# An Antibody Fv Against a Lactococcin 972 Family Bacteriocin

The starting design was an antibody Fv modelled against a lactococcin 972 family bacteriocin from Bacillales, lying across a set of target strands and their adjoining loops.

Target sequence: MKKMKYAVAACVLAMSFGTSANAATESTNSSALGKSFSSAWSKTVINTSTKTFKVGYNTSWINEDYTHTYHSGNSHTAYVKNTGSAQTLKGSAGSYAKAEIQHHSGTVYYSYTY

Starting design: VH: QVQLVQSGAEVKKPGASVKVSCKASGYTFTDYNMHWVRQAPGQGLEWMGYIIPRIGSTSYHQNFKDRVTMTRDTSISTAYMELSRLRSDDTAVYYCARHDALSGRRRAFDIWGQGTTVTVSS VL: DIVMSQSPSSLSASVGDRVTITCKSSQSLYSSFHERNFLAWYQQKPGKSPKLLIYWASNRESGVPDRFSGSGSGTDFTLTISSLQPEDFATYYCQQPGGSYTFGQGTKLEIK

Backbone model:
Amino acid sequence: MKKMKYAVAACVLAMSFGTSANAATESTNSSALGKSFSSAWSKTVINTSTKTFKVGYNTSWINEDYTHTYHSGNSHTAYVKNTGSAQTLKGSAGSYAKAEIQHHSGTVYYSYTY
Amino acid sequence: QVQLVQSGAEVKKPGASVKVSCKASGYTFTDYNMHWVRQAPGQGLEWMGYIIPRIGSTSYHQNFKDRVTMTRDTSISTAYMELSRLRSDDTAVYYCARHDALSGRRRAFDIWGQGTTVTVSS
Amino acid sequence: DIVMSQSPSSLSASVGDRVTITCKSSQSLYSSFHERNFLAWYQQKPGKSPKLLIYWASNRESGVPDRFSGSGSGTDFTLTISSLQPEDFATYYCQQPGGSYTFGQGTKLEIK
């Protein structure tokens, strides 16, 4: 039996995946969350004692789409993409990664890899 | 190397318009907002507005909104600022400057053009 | 608009002196979302374009000598040159690079 999403995605030669043999990825988007961009919002998708996956739309100083991630024990990656750009940020264990990009219209995509 | 290269000096009469260009190189033009700042002789820096190159939307300071038009051509990585109905007190050096808004890290105006002197005299 | 007020308007100092320039804003420049103060400092030499020194109130831009430092929070900010050099003759501007993007009126530093 294979790790969720890993057997096929992370094989050494064929998979070109992450440096972690057991990395997990959680994804969502603004459409799936039922969110518009008429005002600021945040959504905490995962919040456990070791993990945080928080996404949202900030309107303070600039309008921006964001993914904020945390993992107490592992390095992890925050990813956010809109029609205009994308940002991927790696975080160290015990620190946040805060990917934030200027907002553009359309569906915004969010991912957390840990 | 990252740089912004502006068009050359202009001499204009009152009532005319001027269009200054700012060509970007060494970076992805559409990842940064382009700001325009002017400086009259012996005076401080005055922010005029910006353009978002990817979508073309603009934000202008109230003092200029009825006379300024900011545009860009993404195919040649160039931003433009046009100021109309010129007055003698529009005599200034006009700068373009970039600002990182797309990485989610709003630092400051890290790269400036060399400036374009616009002289308005009768 | 956020008003940015610098002090002093000008000063003279000798090589090796410690110089302090202040900037006050009419509103707080702290963003709780970003956990940062949106305040920048620029140096401008005669006939040249401005050069970024400090961003986020206290972060030195790459290539800026470590004698330049920024401090402060909220509405009160300071640029310090710890040991003044001949090439530091310039005008210095603070700016809030967000919201209204306003600059301070400038501080002219003359070397004795």

Residues are numbered sequentially along each chain. The structures were computed rather than measured, so every effect on binding should be read as a prediction.

The light chain gathered around target loop residue Trp61 and extended CDR-L1 over the strands bearing target Asn58, Glu64, Tyr66, His68, Lys98 and Glu100. The heavy chain met target Gly84, Gln87, Gln102 and His104, and also reached Ile62 and Glu100. Each variant was made from, and compared with, the best design so far, called the reference.

## CDR-L1 and the target strands

The first substitution was light-chain Phe33His, at a ring that rested against target Asn58, Tyr66, His68 and Glu100. With this change, binding was predicted to be poorer. Histidine kept the packing with Asn58 and Tyr66 and hydrogen-bonded to target Glu64 and Glu100, but lost His68. The polar bonds probably did not repay the lost packing.

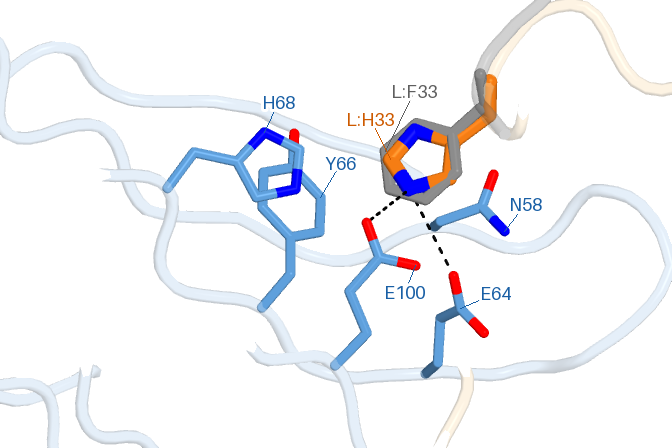
Light-chain Phe33His, with the old side chain in gray, the new one in orange, and target Asn58, Glu64, Tyr66, His68 and Glu100 in blue. Here and below, any dashes link polar atoms that lie close in one sampled model; a bond that most other predictions lack is treated as absent in the text.

Light-chain Phe33Tyr added a hydroxyl to the same ring. The variant fell far short of the reference in predicted binding, and no reliable bound arrangement emerged. The site may have lacked room for a polar group at the ring's tip.

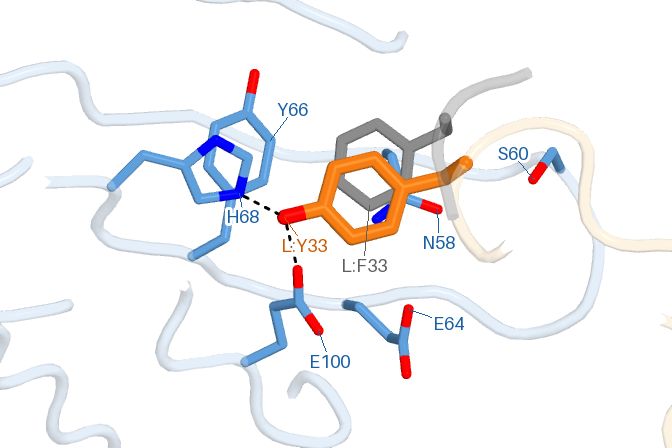
Light-chain Phe33Tyr among target Asn58, Ser60, Glu64, Tyr66, His68 and Glu100.

Light-chain Ser31Gln lengthened a residue that only grazed target Ser60 and Trp61. It strongly disfavored modelled binding, and the Fv could not be placed with confidence. Serine's small size may have mattered more than its faint contacts suggested.

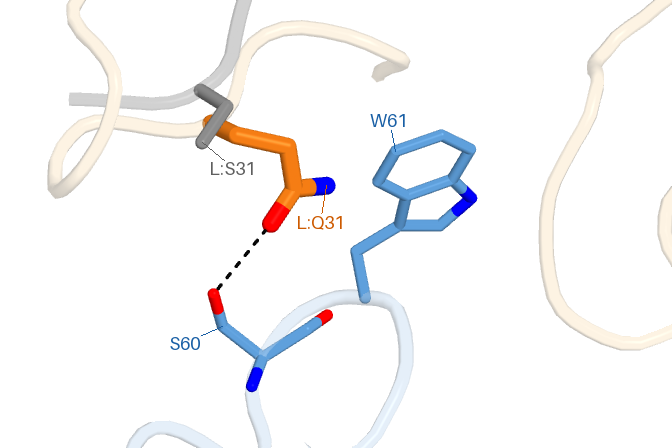
Light-chain Ser31Gln beside target Ser60 and Trp61.

Light-chain Phe33Trp enlarged the ring lying on target Asn58, Tyr66, His68 and Glu100. With tryptophan there, binding was expected to be much poorer. The pose was uncertain, but the result agreed with the tyrosine variant in suggesting little spare room.

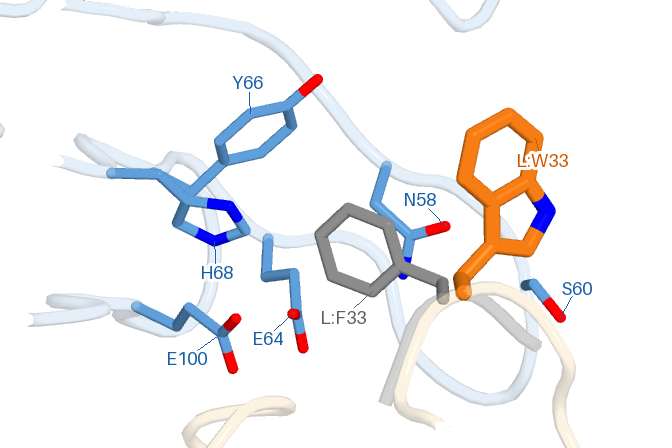
Light-chain Phe33Trp laid onto the earlier design's pose, with target Asn58, Ser60, Glu64, Tyr66, His68 and Glu100.

## Hydrogen bonds from both chains

Heavy-chain Arg54Glu reversed the charge of a CDR-H2 residue that leaned on target Gly84 and hydrogen-bonded to its backbone. The variant was predicted to perform like the reference, which was retained. The pose shifted, leaving Glu54 just brushing target Thr88. Heavy-chain Gly104 lost its backbone bond with target Glu100, and heavy-chain Arg106 left target Ile62. In exchange, heavy-chain Ile55 met target Ala86 and light-chain Ser32 hydrogen-bonded to target Ser60, which plausibly balanced the losses.

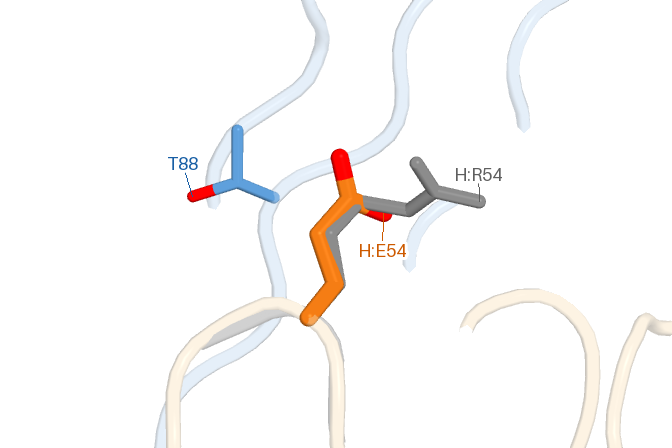
Heavy-chain Arg54Glu near target Thr88, with the old binder laid onto the new pose.

Light-chain His34Asn replaced a ring that both pressed against target Glu64 and hydrogen-bonded to it. The substitution strongly disfavored predicted binding and left the docking uncertain. Asparagine can also donate hydrogen bonds, so histidine's reach or ring surface was probably needed.

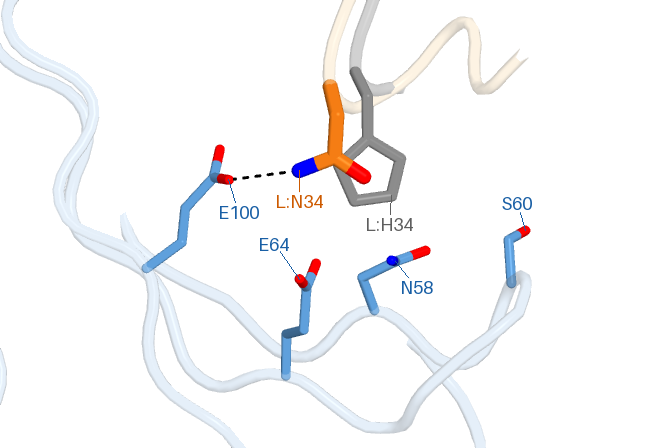
Light-chain His34Asn with target Asn58, Ser60, Glu64 and Glu100.

Heavy-chain Ser103Pro altered a CDR-H3 residue whose backbone hydrogen-bonded to target Gln87. With proline in place, binding was expected to be comparable, and serine was kept. Proline lightly touched target Glu100 and Ile101. The backbone bond between heavy-chain Gly104 and target Glu100 disappeared, perhaps offset by new packing of light-chain Ser31 against target Trp61.

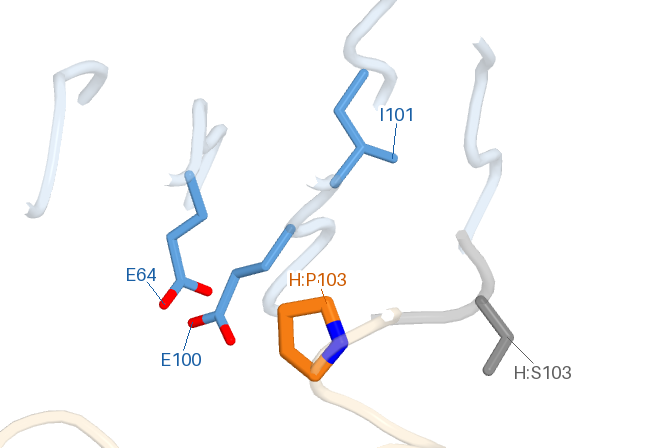
Heavy-chain Ser103Pro near target Glu64, Glu100 and Ile101, with the old binder laid onto the new pose.

## Light-chain loops around target Trp61

Light-chain Gly99Phe added a ring to CDR-L3 where glycine scarcely reached target Trp61. The variant roughly matched the reference in predicted binding and was not adopted. Both Phe99 and light-chain Ser31 now packed against Trp61, but the loss of glycine's backbone freedom may have cancelled the benefit.

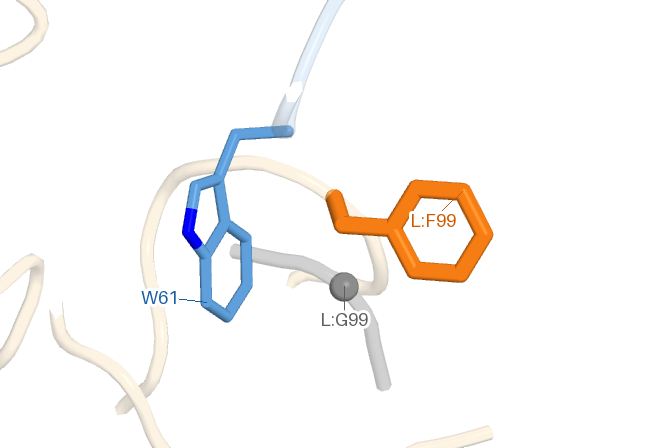
Light-chain Gly99Phe beside target Trp61.

Light-chain Leu29Asn put a polar amide in place of a hydrophobic CDR-L1 side chain that lay against target Trp61. It favored predicted binding, and this variant became the reference. Asn29 still packed against Trp61, and the differences appeared elsewhere. Heavy-chain Ile52 met target Gln102, while heavy-chain Ser103 packed against target Glu100 and hydrogen-bonded to the backbone of target Lys98. Lost were the heavy-chain Gly104 bond to target Glu100, the heavy-chain Arg106 contact with target Ile62, and the packing of light-chain His34 on target Glu64. The gain may therefore have come from a resettling of the wider interface.

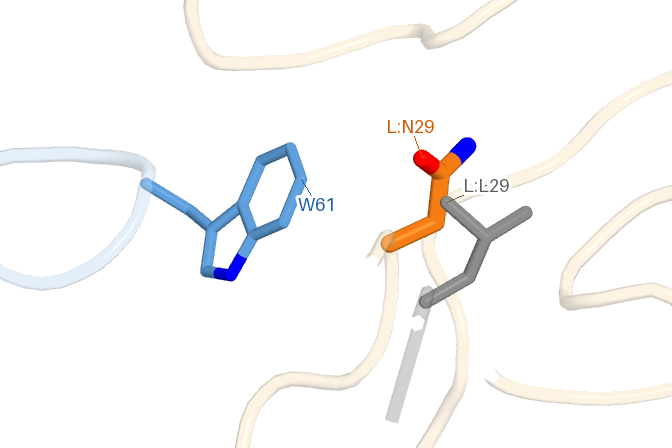
Light-chain Leu29Asn beside target Trp61.

Light-chain Phe33His was then repeated on this reference, where phenylalanine still covered target Asn58, Tyr66, His68 and Glu100. With histidine, binding was again predicted to be poorer. It packed against Asn58, Tyr66 and Glu100 and hydrogen-bonded to Glu100, but once more missed His68, suggesting that the fuller coverage of a phenyl ring was worth more.

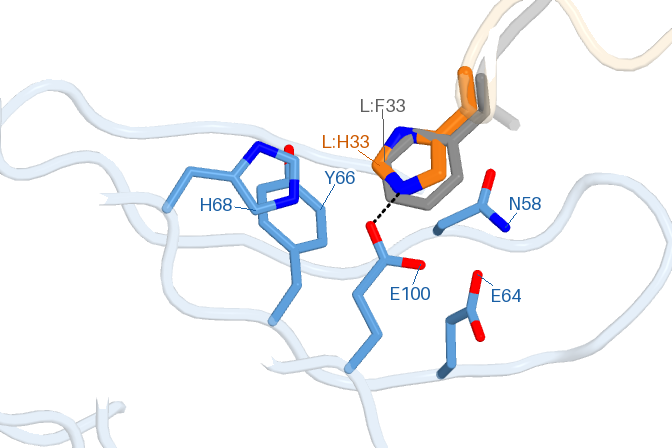
Light-chain Phe33His among target Asn58, Glu64, Tyr66, His68 and Glu100.

Light-chain Gly99Arg replaced a glycine that now shared a backbone hydrogen bond with target Trp61. The variant underperformed the reference in modelled binding. Arginine packed against Trp61 without that bond. Some packing on target Ile62 and Glu64 was gained, but heavy-chain Ile52 left target Gln102 and heavy-chain Ser103 lost its bond to target Lys98. As with phenylalanine, a large side chain seemed to buy contact at some cost to the loop's fit.

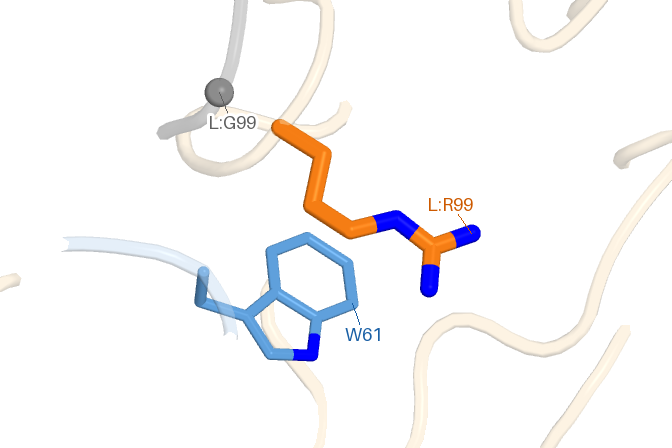
Light-chain Gly99Arg beside target Trp61.

## The margins of the interface

Heavy-chain Ala101Ser added a hydroxyl to a CDR-H3 residue in glancing contact with target Glu64 and Gln102. Its predicted influence on binding was neutral, and alanine stayed. Serine merely skimmed Gln102, apparently finding no hydrogen-bond partner on the target.

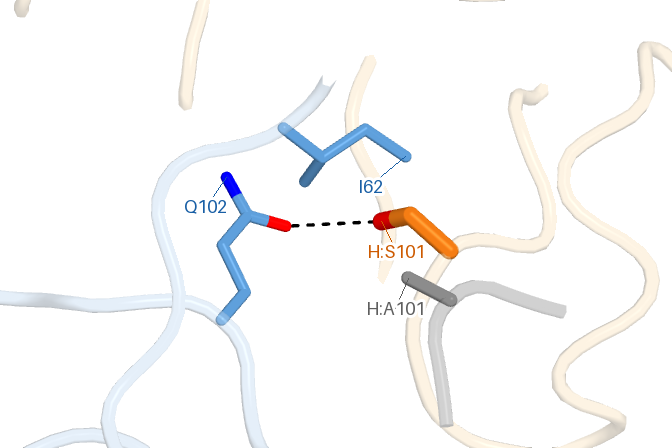
Heavy-chain Ala101Ser with target Ile62 and Gln102.

Light-chain Ser100Glu placed a charge at a CDR-L3 position without any persistent target contact. With this substitution, binding was expected to be comparable, and the reference stood. Glutamate also failed to engage the target, which probably explained the indifference.

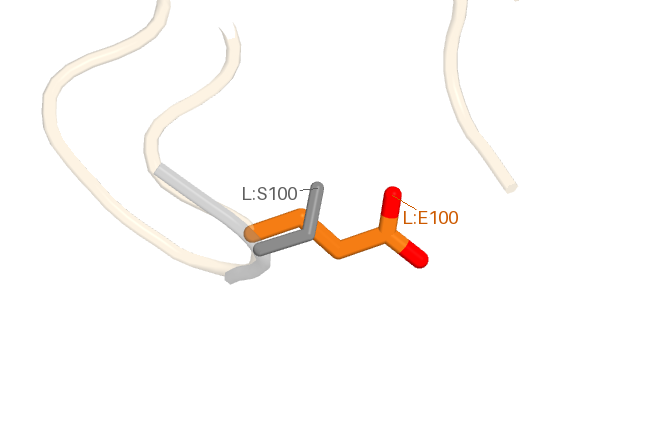
Light-chain Ser100Glu, with no target residue near enough to be drawn.

Light-chain Glu35Tyr removed a carboxylate that had formed a salt bridge with target Lys98 in the starting design but now only just reached it. The variant trailed the reference in predicted binding. Tyrosine touched Lys98 just as lightly, so the contacts did not explain the decline, although a longer-range charge attraction may have been lost.

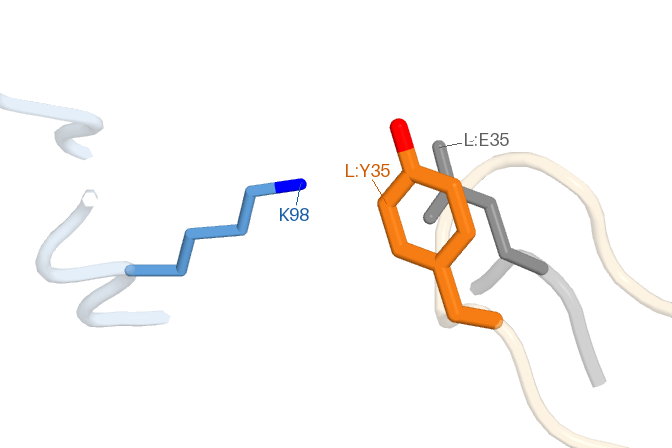
Light-chain Glu35Tyr near target Lys98.

## Light-chain packing on the target loop and strands

Light-chain Phe38Leu exchanged a ring resting on target Trp61 and Ile62 for a smaller, branched side chain. It strongly disfavored predicted binding, and no dependable pose was found. Hydrophobicity alone was apparently insufficient where a flat aromatic surface had supported the target's tryptophan.

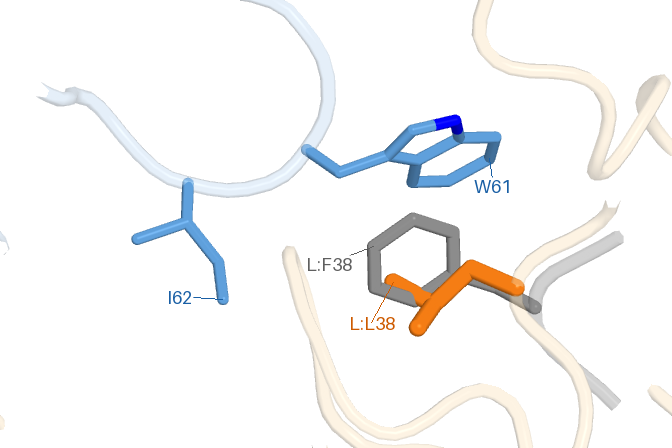
Light-chain Phe38Leu beside target Trp61 and Ile62.

Light-chain Phe33Leu made the same exchange over target Asn58, Tyr66, His68 and Glu100. With leucine there, binding was expected to be much poorer, and the Fv's placement was unresolved. Together with histidine, tyrosine and tryptophan, this suggested a site suited to a flat, nonpolar ring no larger than phenylalanine's.

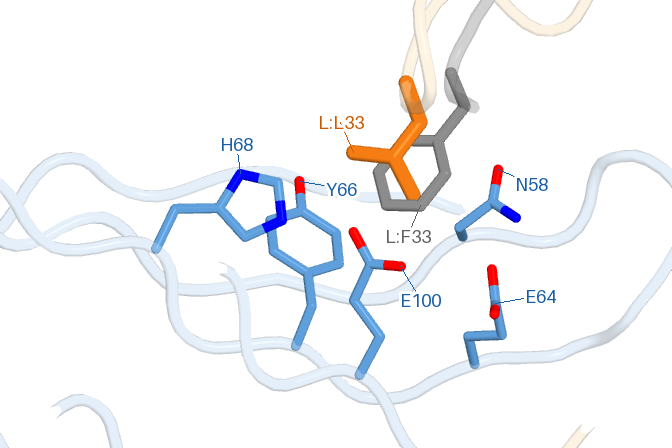
Light-chain Phe33Leu among target Asn58, Glu64, Tyr66, His68 and Glu100.

Light-chain Gln96Tyr replaced a flexible CDR-L3 amide that lay against target Trp61. The variant far outperformed the reference in predicted binding and took its place. Tyr96 kept the Trp61 contact, and heavy-chain His99 and Arg107 now joined it there, while heavy-chain Ile55 reached target Gly84. Packing was lost between heavy-chain Ile52 and target Gln102, light-chain Ser31 and target Trp61, and light-chain Phe33 and target Glu100. The broad, rigid ring probably helped the two chains form a shared pocket for the tryptophan.

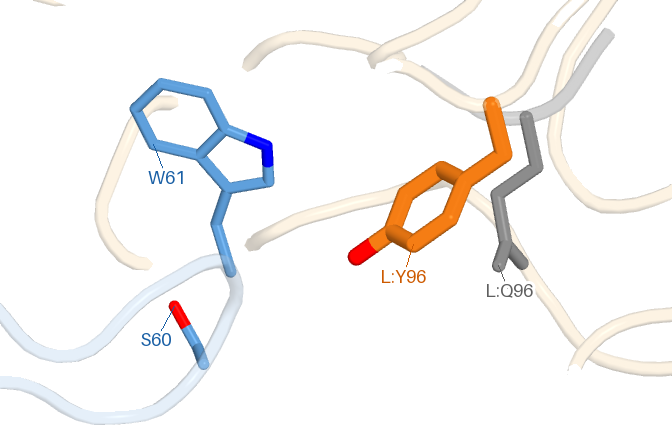
Light-chain Gln96Tyr beside target Ser60 and Trp61.

## The whole interface

The best design overall carried light-chain Leu29Asn and Gln96Tyr. Its interface was modelled with confidence, and its predicted binding was far better than that of the starting design.

Final design: VH: QVQLVQSGAEVKKPGASVKVSCKASGYTFTDYNMHWVRQAPGQGLEWMGYIIPRIGSTSYHQNFKDRVTMTRDTSISTAYMELSRLRSDDTAVYYCARHDALSGRRRAFDIWGQGTTVTVSS VL: DIVMSQSPSSLSASVGDRVTITCKSSQSNYSSFHERNFLAWYQQKPGKSPKLLIYWASNRESGVPDRFSGSGSGTDFTLTISSLQPEDFATYYCQYPGGSYTFGQGTKLEIK

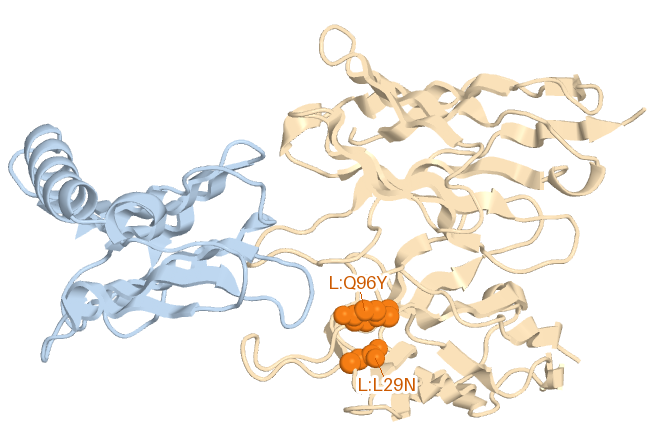
The final complex, with the target in pale blue, the binder in pale orange, and the side chains from light-chain Leu29Asn and Gln96Tyr as orange spheres.

The predictions favored a largely aromatic enclosure for target Trp61, formed by light-chain His34, Phe38 and Tyr96 with heavy-chain His99 and Arg107, and supported by a hydrogen bond from the light-chain Pro97 backbone. On the strands, they favored phenylalanine at light-chain position 33, lying over target Asn58, Tyr66 and His68. Asparagine was preferred to leucine at light-chain position 29, probably for indirect reasons.

Polar partners complemented this packing in the final model. Heavy-chain Arg107 formed salt bridges with target Glu64 and Glu100, and light-chain His34 hydrogen-bonded to Glu64. Heavy-chain Ser103 bonded to target Gln87, Lys98 and Glu100, while heavy-chain Asn33 and Tyr50 held target Gln102.

The predictions argued against enlarging light-chain Phe33 or making it polar, removing the rings at light-chain positions 33, 34 and 38, lengthening light-chain Ser31, trading light-chain Glu35 for tyrosine, or putting arginine at light-chain position 99. Polar additions at the margins brought no predicted gain, whereas the largest gain accompanied a fuller enclosure of target Trp61.